A phenylalanine, set in a loop between two methionines, is the only aromatic residue of the site examined here, a largely nonpolar surface built from loops, strands and helices. It belongs to a polyketide cyclase/dehydrase/lipid transport protein from Nocardia, and the sequence used may be one domain of that protein.

Target sequence: MTQVRSSVSRLVNAPRAEVWAAVSDPGRMAEWIATHDHWIGHTPRSLEAGAKVRAQVTMFSMVGTIEMTVADCRAPKTLQLTGVGIAGTHLTYTLTLSSEDTAESLVTLETCLGGAALRDADAAIIERATTMEAKRSLRRLADGFAVAPRP

The binder is a helical miniprotein of 74 residues, initially without a reliably modelled position on the target.

Starting sequence: SLENLSEEQQIFMVKAMLSALKIKARVLFEEGNHKEVKEEIESVRKRLEKLGNKEAIKMFKKIKAEIEEKMRKQ

In silico complex, binder last:
């Protein structure tokens, strides 16, 4: 079974509690998750462990539906979603926040994609695209906390 | 979107899109959804024709042929 794993980290200029409030709010996911289009059905009010969610996403420039379960939600540190993604691939997102100091947070997004339909020949291209999408997401998240533009 | 990228960036994203198409086609075909395989191929074709990138269209035709060949062998 072929698996693709990606890990991307970014410093965000905000305390961990503020970053956690943003990333754990289902209503704000379209603001920063590069692949998220919208929730299907009920928009969840919170992402507590055991919650089930459905979303329309655009991954690798292809639109699809994913179904995810919140596997872990430990405020203000960890959010993990697992489920079935585009084309029946298994998908795990793990978001981890650590404090660098009182004003900055290190945000790490780990993505795992797998499944019988994912072949070794596709793995390198899919891994790079996954990494690019994750970097875009963390850049959007960090931009939400940026101060006024500097010269 | 793909239109706002440099030609090199467009080609990379098209490679990722075509890899995802191959994966999706494999699953749909194994499920017996042959009509949906053809629909997915057509959807990608339309998007790449709007993009107007000649190399992307060449890559698409190769991937389409690969998918169709595998469907015939099964």
């Amino acid at each position: 079974m072929t698996q693709v794993r990606s890990s991307v980290s970014r410093l965000v200029n905000a305390p961990r509690a503020e970053v956690w409030a943003a990333v754990s709010d289902p209503g704000r996911m379209a603001e920063w998750i590069a692949t998220h289009d919208h929730w299907i059905g009920h928009t969840p009010r919170s992402l507590e462990a055991g919650a089930k969610v459905r979303a329309q996403v655009t991954m690798f420039s292809m639109v699809g539906t994913i179904e995810m379960t919140v596997a872990d939600c430990r405020a203000p540190k960890t959010l993990q979603l697992t489920g079935v993604g585009i084309a029946g691939t298994h998908l795990t997102y793990t978001l981890t926040l650590s404090s660098e100091d009182t004003a900055e947070s290190l945000v790490t997004l780990e993505t795992c994609l797998g499944g019988a339909a994912l072949r070794d020949a596709d793995a390198a291209i899919i891994e790079r695209a996954t990494t690019m999408e994750a970097k875009r997401s963390l850049r959007r998240l960090a931009d939400g906390f940026a101060v006024a533009p500097r010269p | 979107s793909l239109e706002n990228l440099s030609e090199e960036q467009q080609i990379f994203m098209v490679k990722a899109m075509l890899s995802a198409l191959k994966i999706k086609a494999r699953v749909l075909f194994e499920e017996g959804n042959h009509k949906e395989v053809k629909e997915e191929i057509e959807s990608v074709r339309k998007r790449l024709e709007k993009l107007g990138n000649k190399e992307a269209i060449k890559m698409f035709k190769k991937i389409k042929a690969e998918i169709e060949e595998k469907m015939r062998k099964q």

All structures and binding effects here are computed, and only experiments could confirm them. Each variant carries substitutions in the binder and is compared with the parent sequence, the best design up to that point.

## Variant 1: R26->V

R26 lies in the binder's first helix and has no assignable contacts, because the parent's placement is uncertain. Exchanging it for valine is predicted to be deleterious. The variant is also poorly placed, so no particular interaction explains the loss.

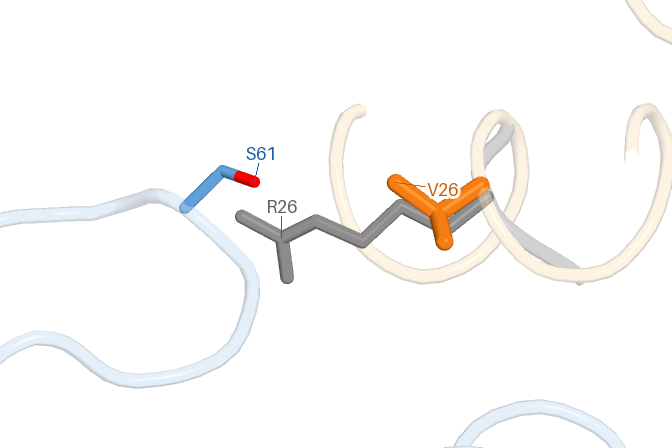
R26->V near target S61, with the old binder laid onto the new pose, the old side chain gray, the new one orange and target residues blue. In every panel, a dashed line is a polar contact in that particular model; some don't hold up in repeat predictions, and the text doesn't count them.

## Variant 2: E40->V

This substitution removes a negative charge from the second helix, where E40 has no established partner. The predicted effect is neutral. The binder still lacks a dependable pose, and E40 stays.

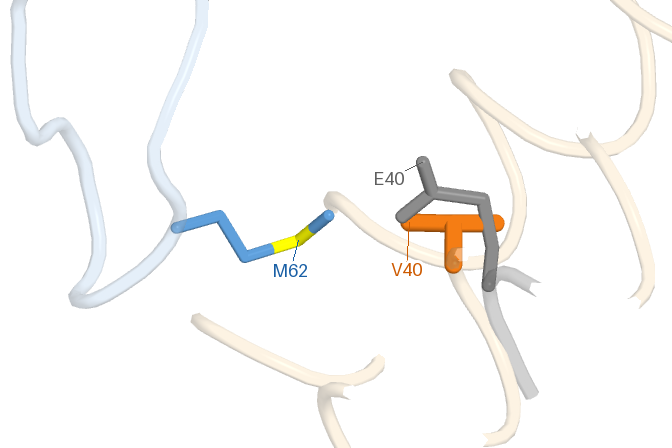
E40->V, shown with target M62.

## Variant 3: A16->L

Leucine replaces A16, a first-helix residue whose contacts are as yet undefined. The variant is inferior by the score. Its placement remains unresolved, so crowding by the larger side chain is only a conjecture.

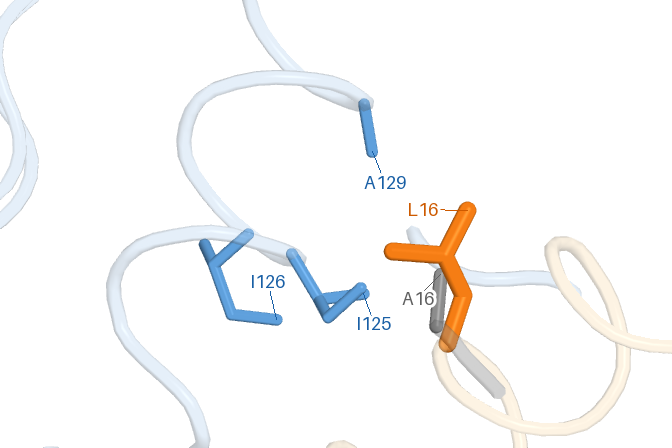
A16->L, shown with target I125, I126 and A129.

## Variant 4: S19->Y

One helical turn further on, S19, likewise without a known partner, becomes tyrosine. Predicted affinity falls. No trustworthy pose emerges to show why, although a rigid ring may be hard to accommodate here.

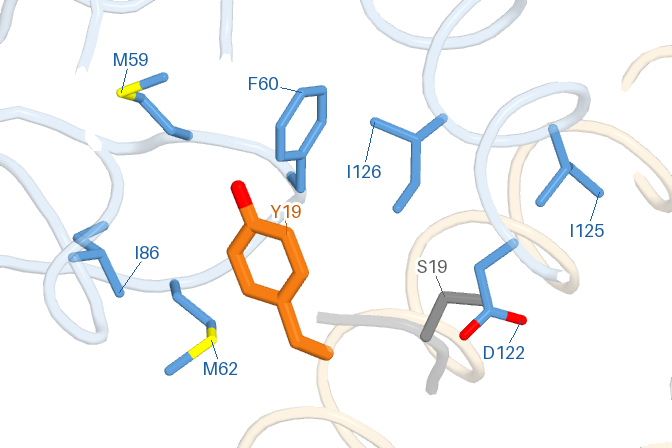
S19->Y, shown with target residues including F60, M62, D122, I125 and I126.

## Variant 5: R47->K

Lysine preserves the positive charge of R47, a second-helix residue with no defined contact. The modelled interaction gets stronger, and K47 joins the parent sequence.

The binder now has a credible pose, in which K47 donates a hydrogen bond to the backbone of target S61. Loops often leave backbone carbonyls exposed, and lysine's compact ammonium group may reach this one more easily than arginine's broad guanidinium.

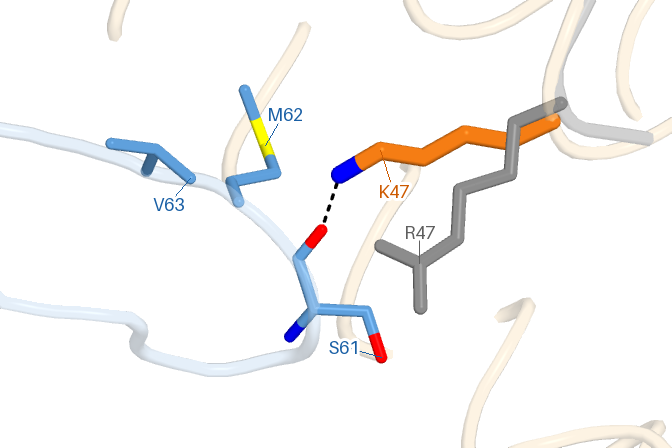
R47->K, shown with target S61, M62 and V63.

## Variant 6: A20->V

A20, in the first helix, rests against the loop phenylalanine, target F60. With valine in its place, the predicted effect is negative, and the pose becomes uncertain again. Valine branches next to the backbone and probably needs more room than this position offers. The alanine is retained.

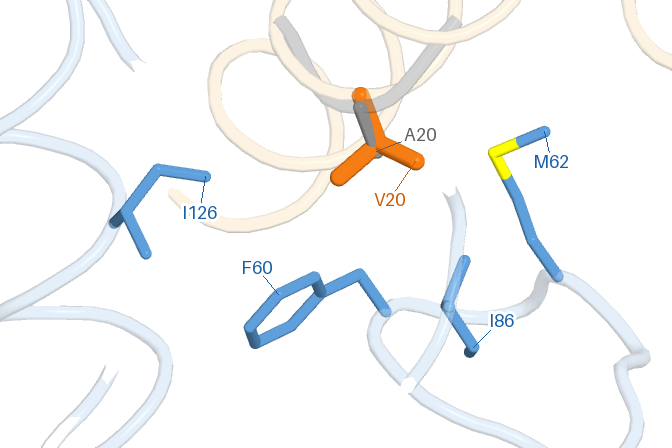
A20->V, shown with target F60, M62, I86 and I126.

## Variant 7: F12->I

The ring of F12, early in the first helix, lies across target I125, R128, A129 and M132, all on one helix. Isoleucine here produces a large rise in predicted affinity and is carried forward.

I12 keeps R128, A129 and M132 but gives up I125, and the wider interface shifts. Binder L5 and Q9 now meet target M132, and binder E8 forms a salt bridge with target R128. Further along, binder S19 and K22 lose target D122, and binder R26 loses target R119. The smaller side chain plausibly lets the binder's N-terminal end settle closer to the target helix.

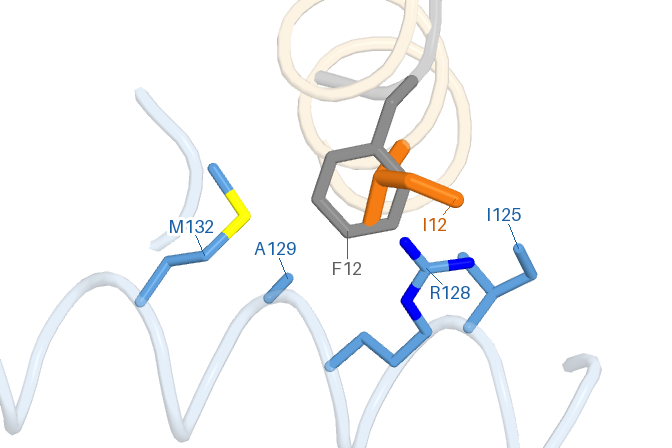
F12->I, shown with target I125, R128, A129 and M132.

## Variant 8: I12->E, V27->A, E68->L

Three substitutions arrive together. I12 sits against target R128, A129 and M132, V27 touches target A87, and E68, in the third helix, has no persistent partner. The combination is predicted to be deleterious and is not kept.

E12 forms a salt bridge with R128, while binder E8 loses its own. A27 still reaches A87, L68 makes no lasting contact, and binder M13 gains target E133. The lost nonpolar packing at position 12 is a likely cause, but this variant cannot separate the three effects.

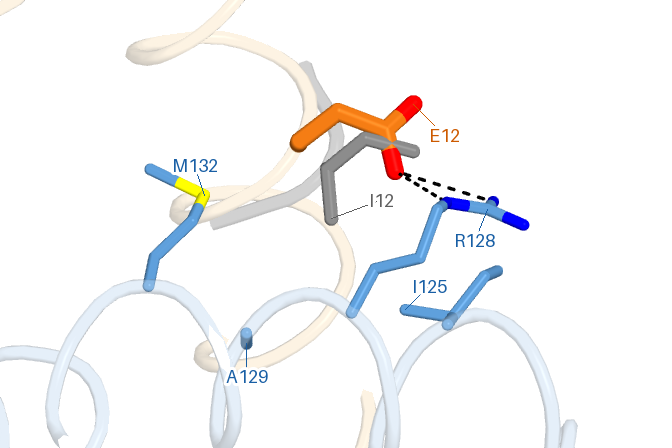
I12->E, shown with target I125, R128, A129 and M132.

## Variant 9: I12->W

Tryptophan, the largest side chain, takes the place of I12 against target R128, A129 and M132. The modelled interaction gets much weaker. W12 touches I125 and R128 but neither A129 nor M132. Since phenylalanine is also inferior to isoleucine, this patch appears to suit a compact aliphatic group better than a ring.

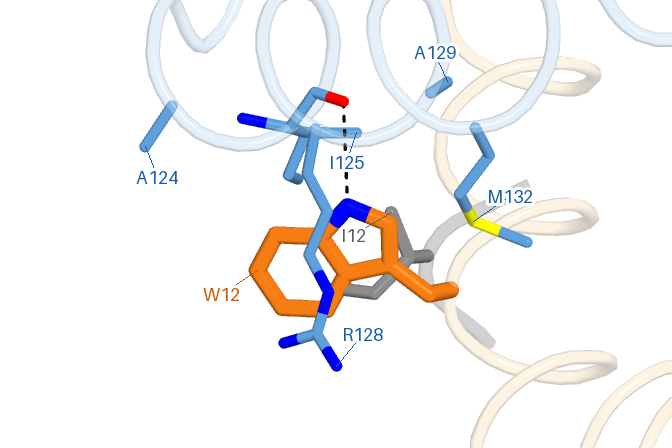
I12->W, shown with target A124, I125, R128, A129 and M132.

## Variant 10: A20->D

In the current parent, A20 only grazes target M62. Aspartate at this position makes predicted affinity fall sharply.

The contacts do not explain the fall: D20 still grazes M62, binder M13 gains target E133, and binder S19 gains packing and a hydrogen bond with target D122. A carboxylate may be costly to strip of water beside methionine, and aspartate is a poor helix former. Together with the valine result, this suggests that position 20 should be small and uncharged.

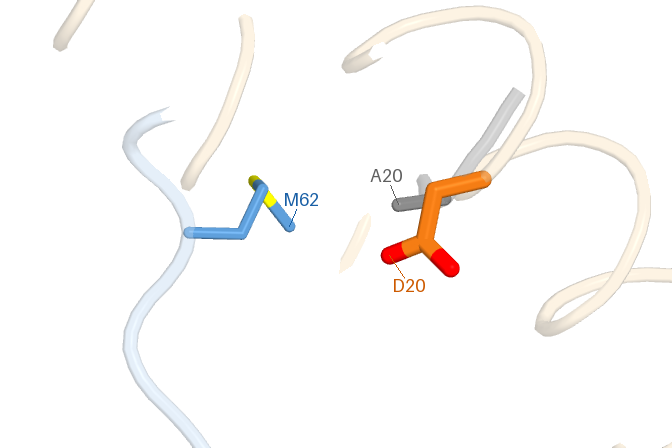
A20->D, shown with target M62.

## Variant 11: I12->E

Glutamate now replaces I12, the partner of target R128, A129 and M132, with no accompanying substitution. The predicted effect is strongly negative.

E12 again pairs with R128, and E8 again loses that bridge. Binder L5 leaves target M132 and binder M17 leaves target F60, and new contacts from binder S19 to target D122 and from binder K24 to target A87 do not compensate. The substitution seems to trade one salt bridge for another while sacrificing nonpolar packing. The loss is milder in variant 8, so one or both of its other substitutions may soften it.

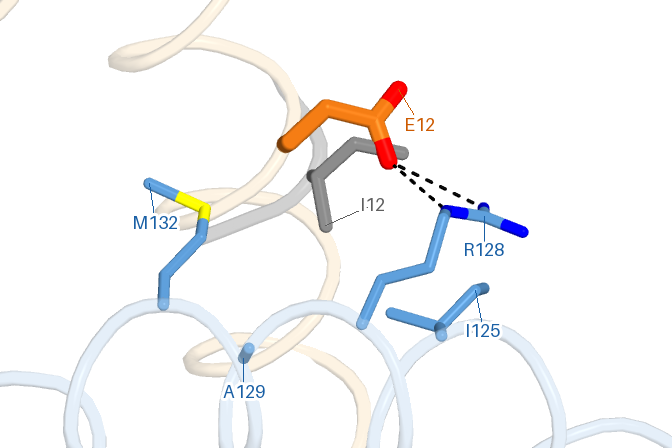
I12->E alone, shown with target I125, R128, A129 and M132.

## Variant 12: E40->I

E40, in the second helix, makes only marginal contact with target M62. Isoleucine leaves predicted affinity essentially unchanged, and the parent stands. I40 finds no consistent partner, which suggests, in agreement with E40->V, that this position is peripheral.

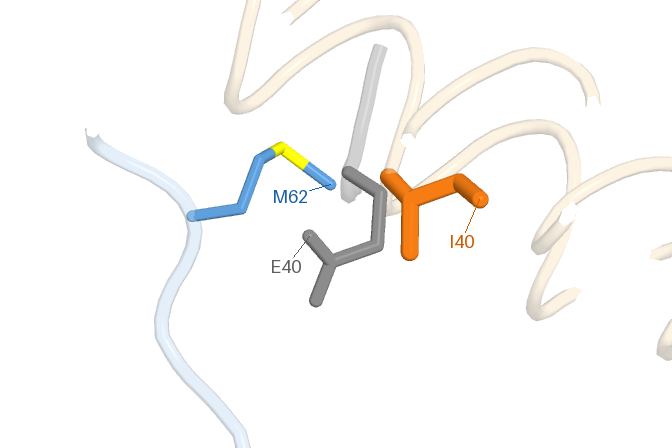
E40->I, shown with target M62.

## Variant 13: I23->L

I23, in the first helix, contacts target A117 and L118. Its isomer leucine is predicted to be neutral and is not adopted. L23 keeps A117 and exchanges L118 for target I86 and A87, while binder R26 no longer sits close to the like charge of target R119. This nonpolar region apparently accepts either shape.

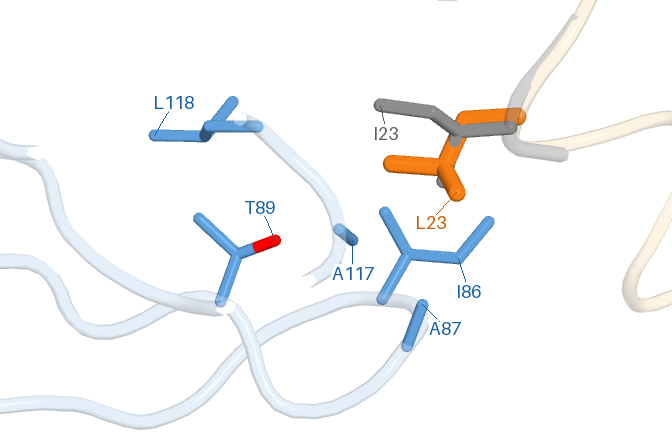
I23->L, shown with target I86, A87, T89, A117 and L118.

## Variant 14: E8->L, A16->R, L21->Q

All three positions are on the first helix: E8 bridges to target R128, A16 lies against target F60, and L21 against target M62. The variant is far inferior by the score and has no reliable pose.

Leucine cannot form the salt bridge, arginine brings bulk and charge to a methyl group's place, and glutamine makes a nonpolar contact polar. Any of these could contribute, and none is isolated.

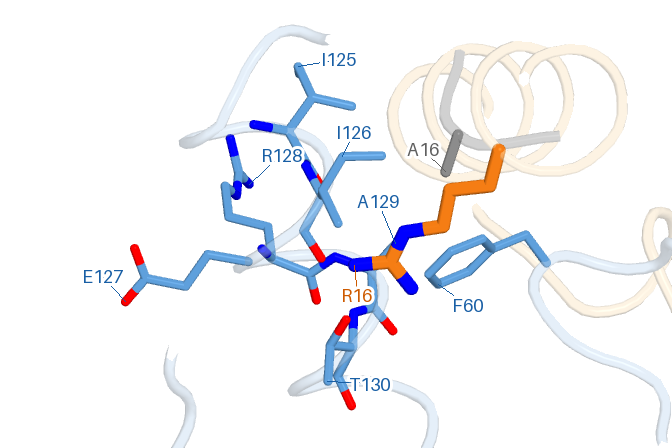
A16->R, with the variant laid onto the earlier design's pose, shown with target residues including F60, I125, I126 and A129.

## Variant 15: E8->P, L21->K, R26->E

Here the substitutions affect the salt bridge from E8 to target R128, the packing of L21 on target M62, and R26, which lies near the similarly charged target R119. Predicted affinity drops steeply, and the binder's placement becomes indeterminate.

Glutamate might be expected to complement R119, but any such benefit is hidden. Proline may disturb the helix as well as removing the bridge, and lysine brings a charge to a nonpolar partner. Their shares of the loss are unknown.

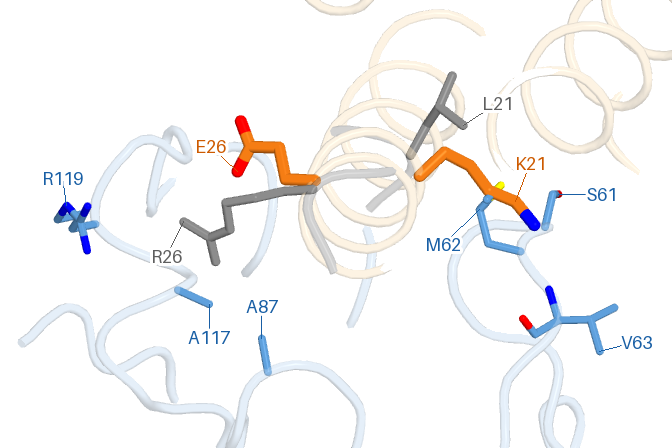
R26->E and L21->K, with the variant laid onto the earlier design's pose, shown with target residues including M62 and R119.

## Variant 16: S19->I, R26->K, V27->A

In the first helix, S19 just brushes target I126, R26 is near target R119, and V27 touches target A87. The combined change is predicted to be beneficial, and all three substitutions enter the parent sequence.

I19 packs against target I125 and I126, K26 has no regular partner, and A27 retains A87. Binder M17 loses target F60. Aliphatic packing at position 19, where tyrosine was unfavorable in the starting design, is one plausible source of the gain, and reduced repulsion from R119 is another. Neither is tested separately.

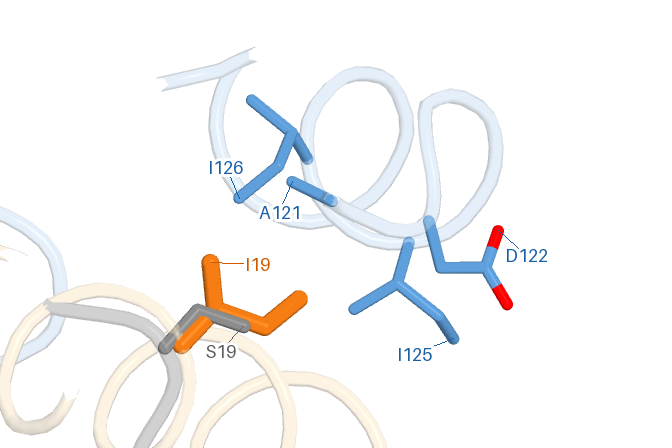
S19->I, shown with target A121, D122, I125 and I126.

## Variant 17: A16->E

Glutamate replaces A16, whose methyl group lies against target F60. The modelled interaction weakens greatly, and a dependable pose is lost. Leucine, glutamate and, in combination, arginine all fare worse than alanine here. They differ in charge but are all larger, so limited space is the simplest inference.

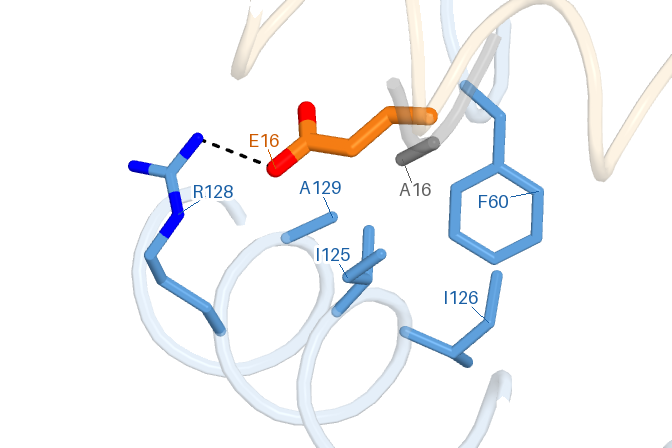
A16->E, shown with target F60, I125, I126, R128 and A129.

## The resulting design

The best design overall is variant 16, which carries F12->I, S19->I, R26->K, V27->A and R47->K. It is far superior to the start by the score, and its interface is predicted with confidence.

Final sequence: SLENLSEEQQIIMVKAMLIALKIKAKALFEEGNHKEVKEEIESVRKKLEKLGNKEAIKMFKKIKAEIEEKMRKQ

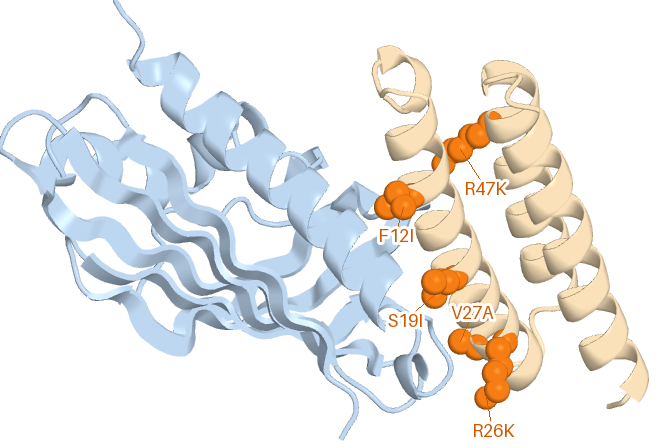
The whole final complex, with the target pale blue, the binder pale orange and the side chains that differ from the start as orange spheres.

The predictions favor a binder whose first helix presents a mostly nonpolar face to the target. Against the target helix, they favor a compact aliphatic residue at binder position 12, meeting R128, A129 and M132, with binder L5, Q9 and M13 also covering M132. Binder K15 lies along target I125, and I19, supported only as part of a combination, meets I125 and I126. Beside target F60 and M62, alanine is preferred at binder positions 16 and 20, while binder M17, L21 and V44 surround M62. Position 23 accepts isoleucine or leucine near target A117, and binder A27 reaches target A87.

Polar contacts complete the modelled interface: binder E8 pairs with target R128, and binder K24 and K47 hydrogen-bond to the backbone of target V63 and S61, respectively. Of these, only K47 is tested on its own, and it is favored over arginine. The predictions argue against aromatic rings or glutamate at position 12, larger or charged residues at 16 and 20, and, more tentatively, tyrosine at 19 and polar replacements for L21. Added hydrophobicity at position 40 brings no predicted gain.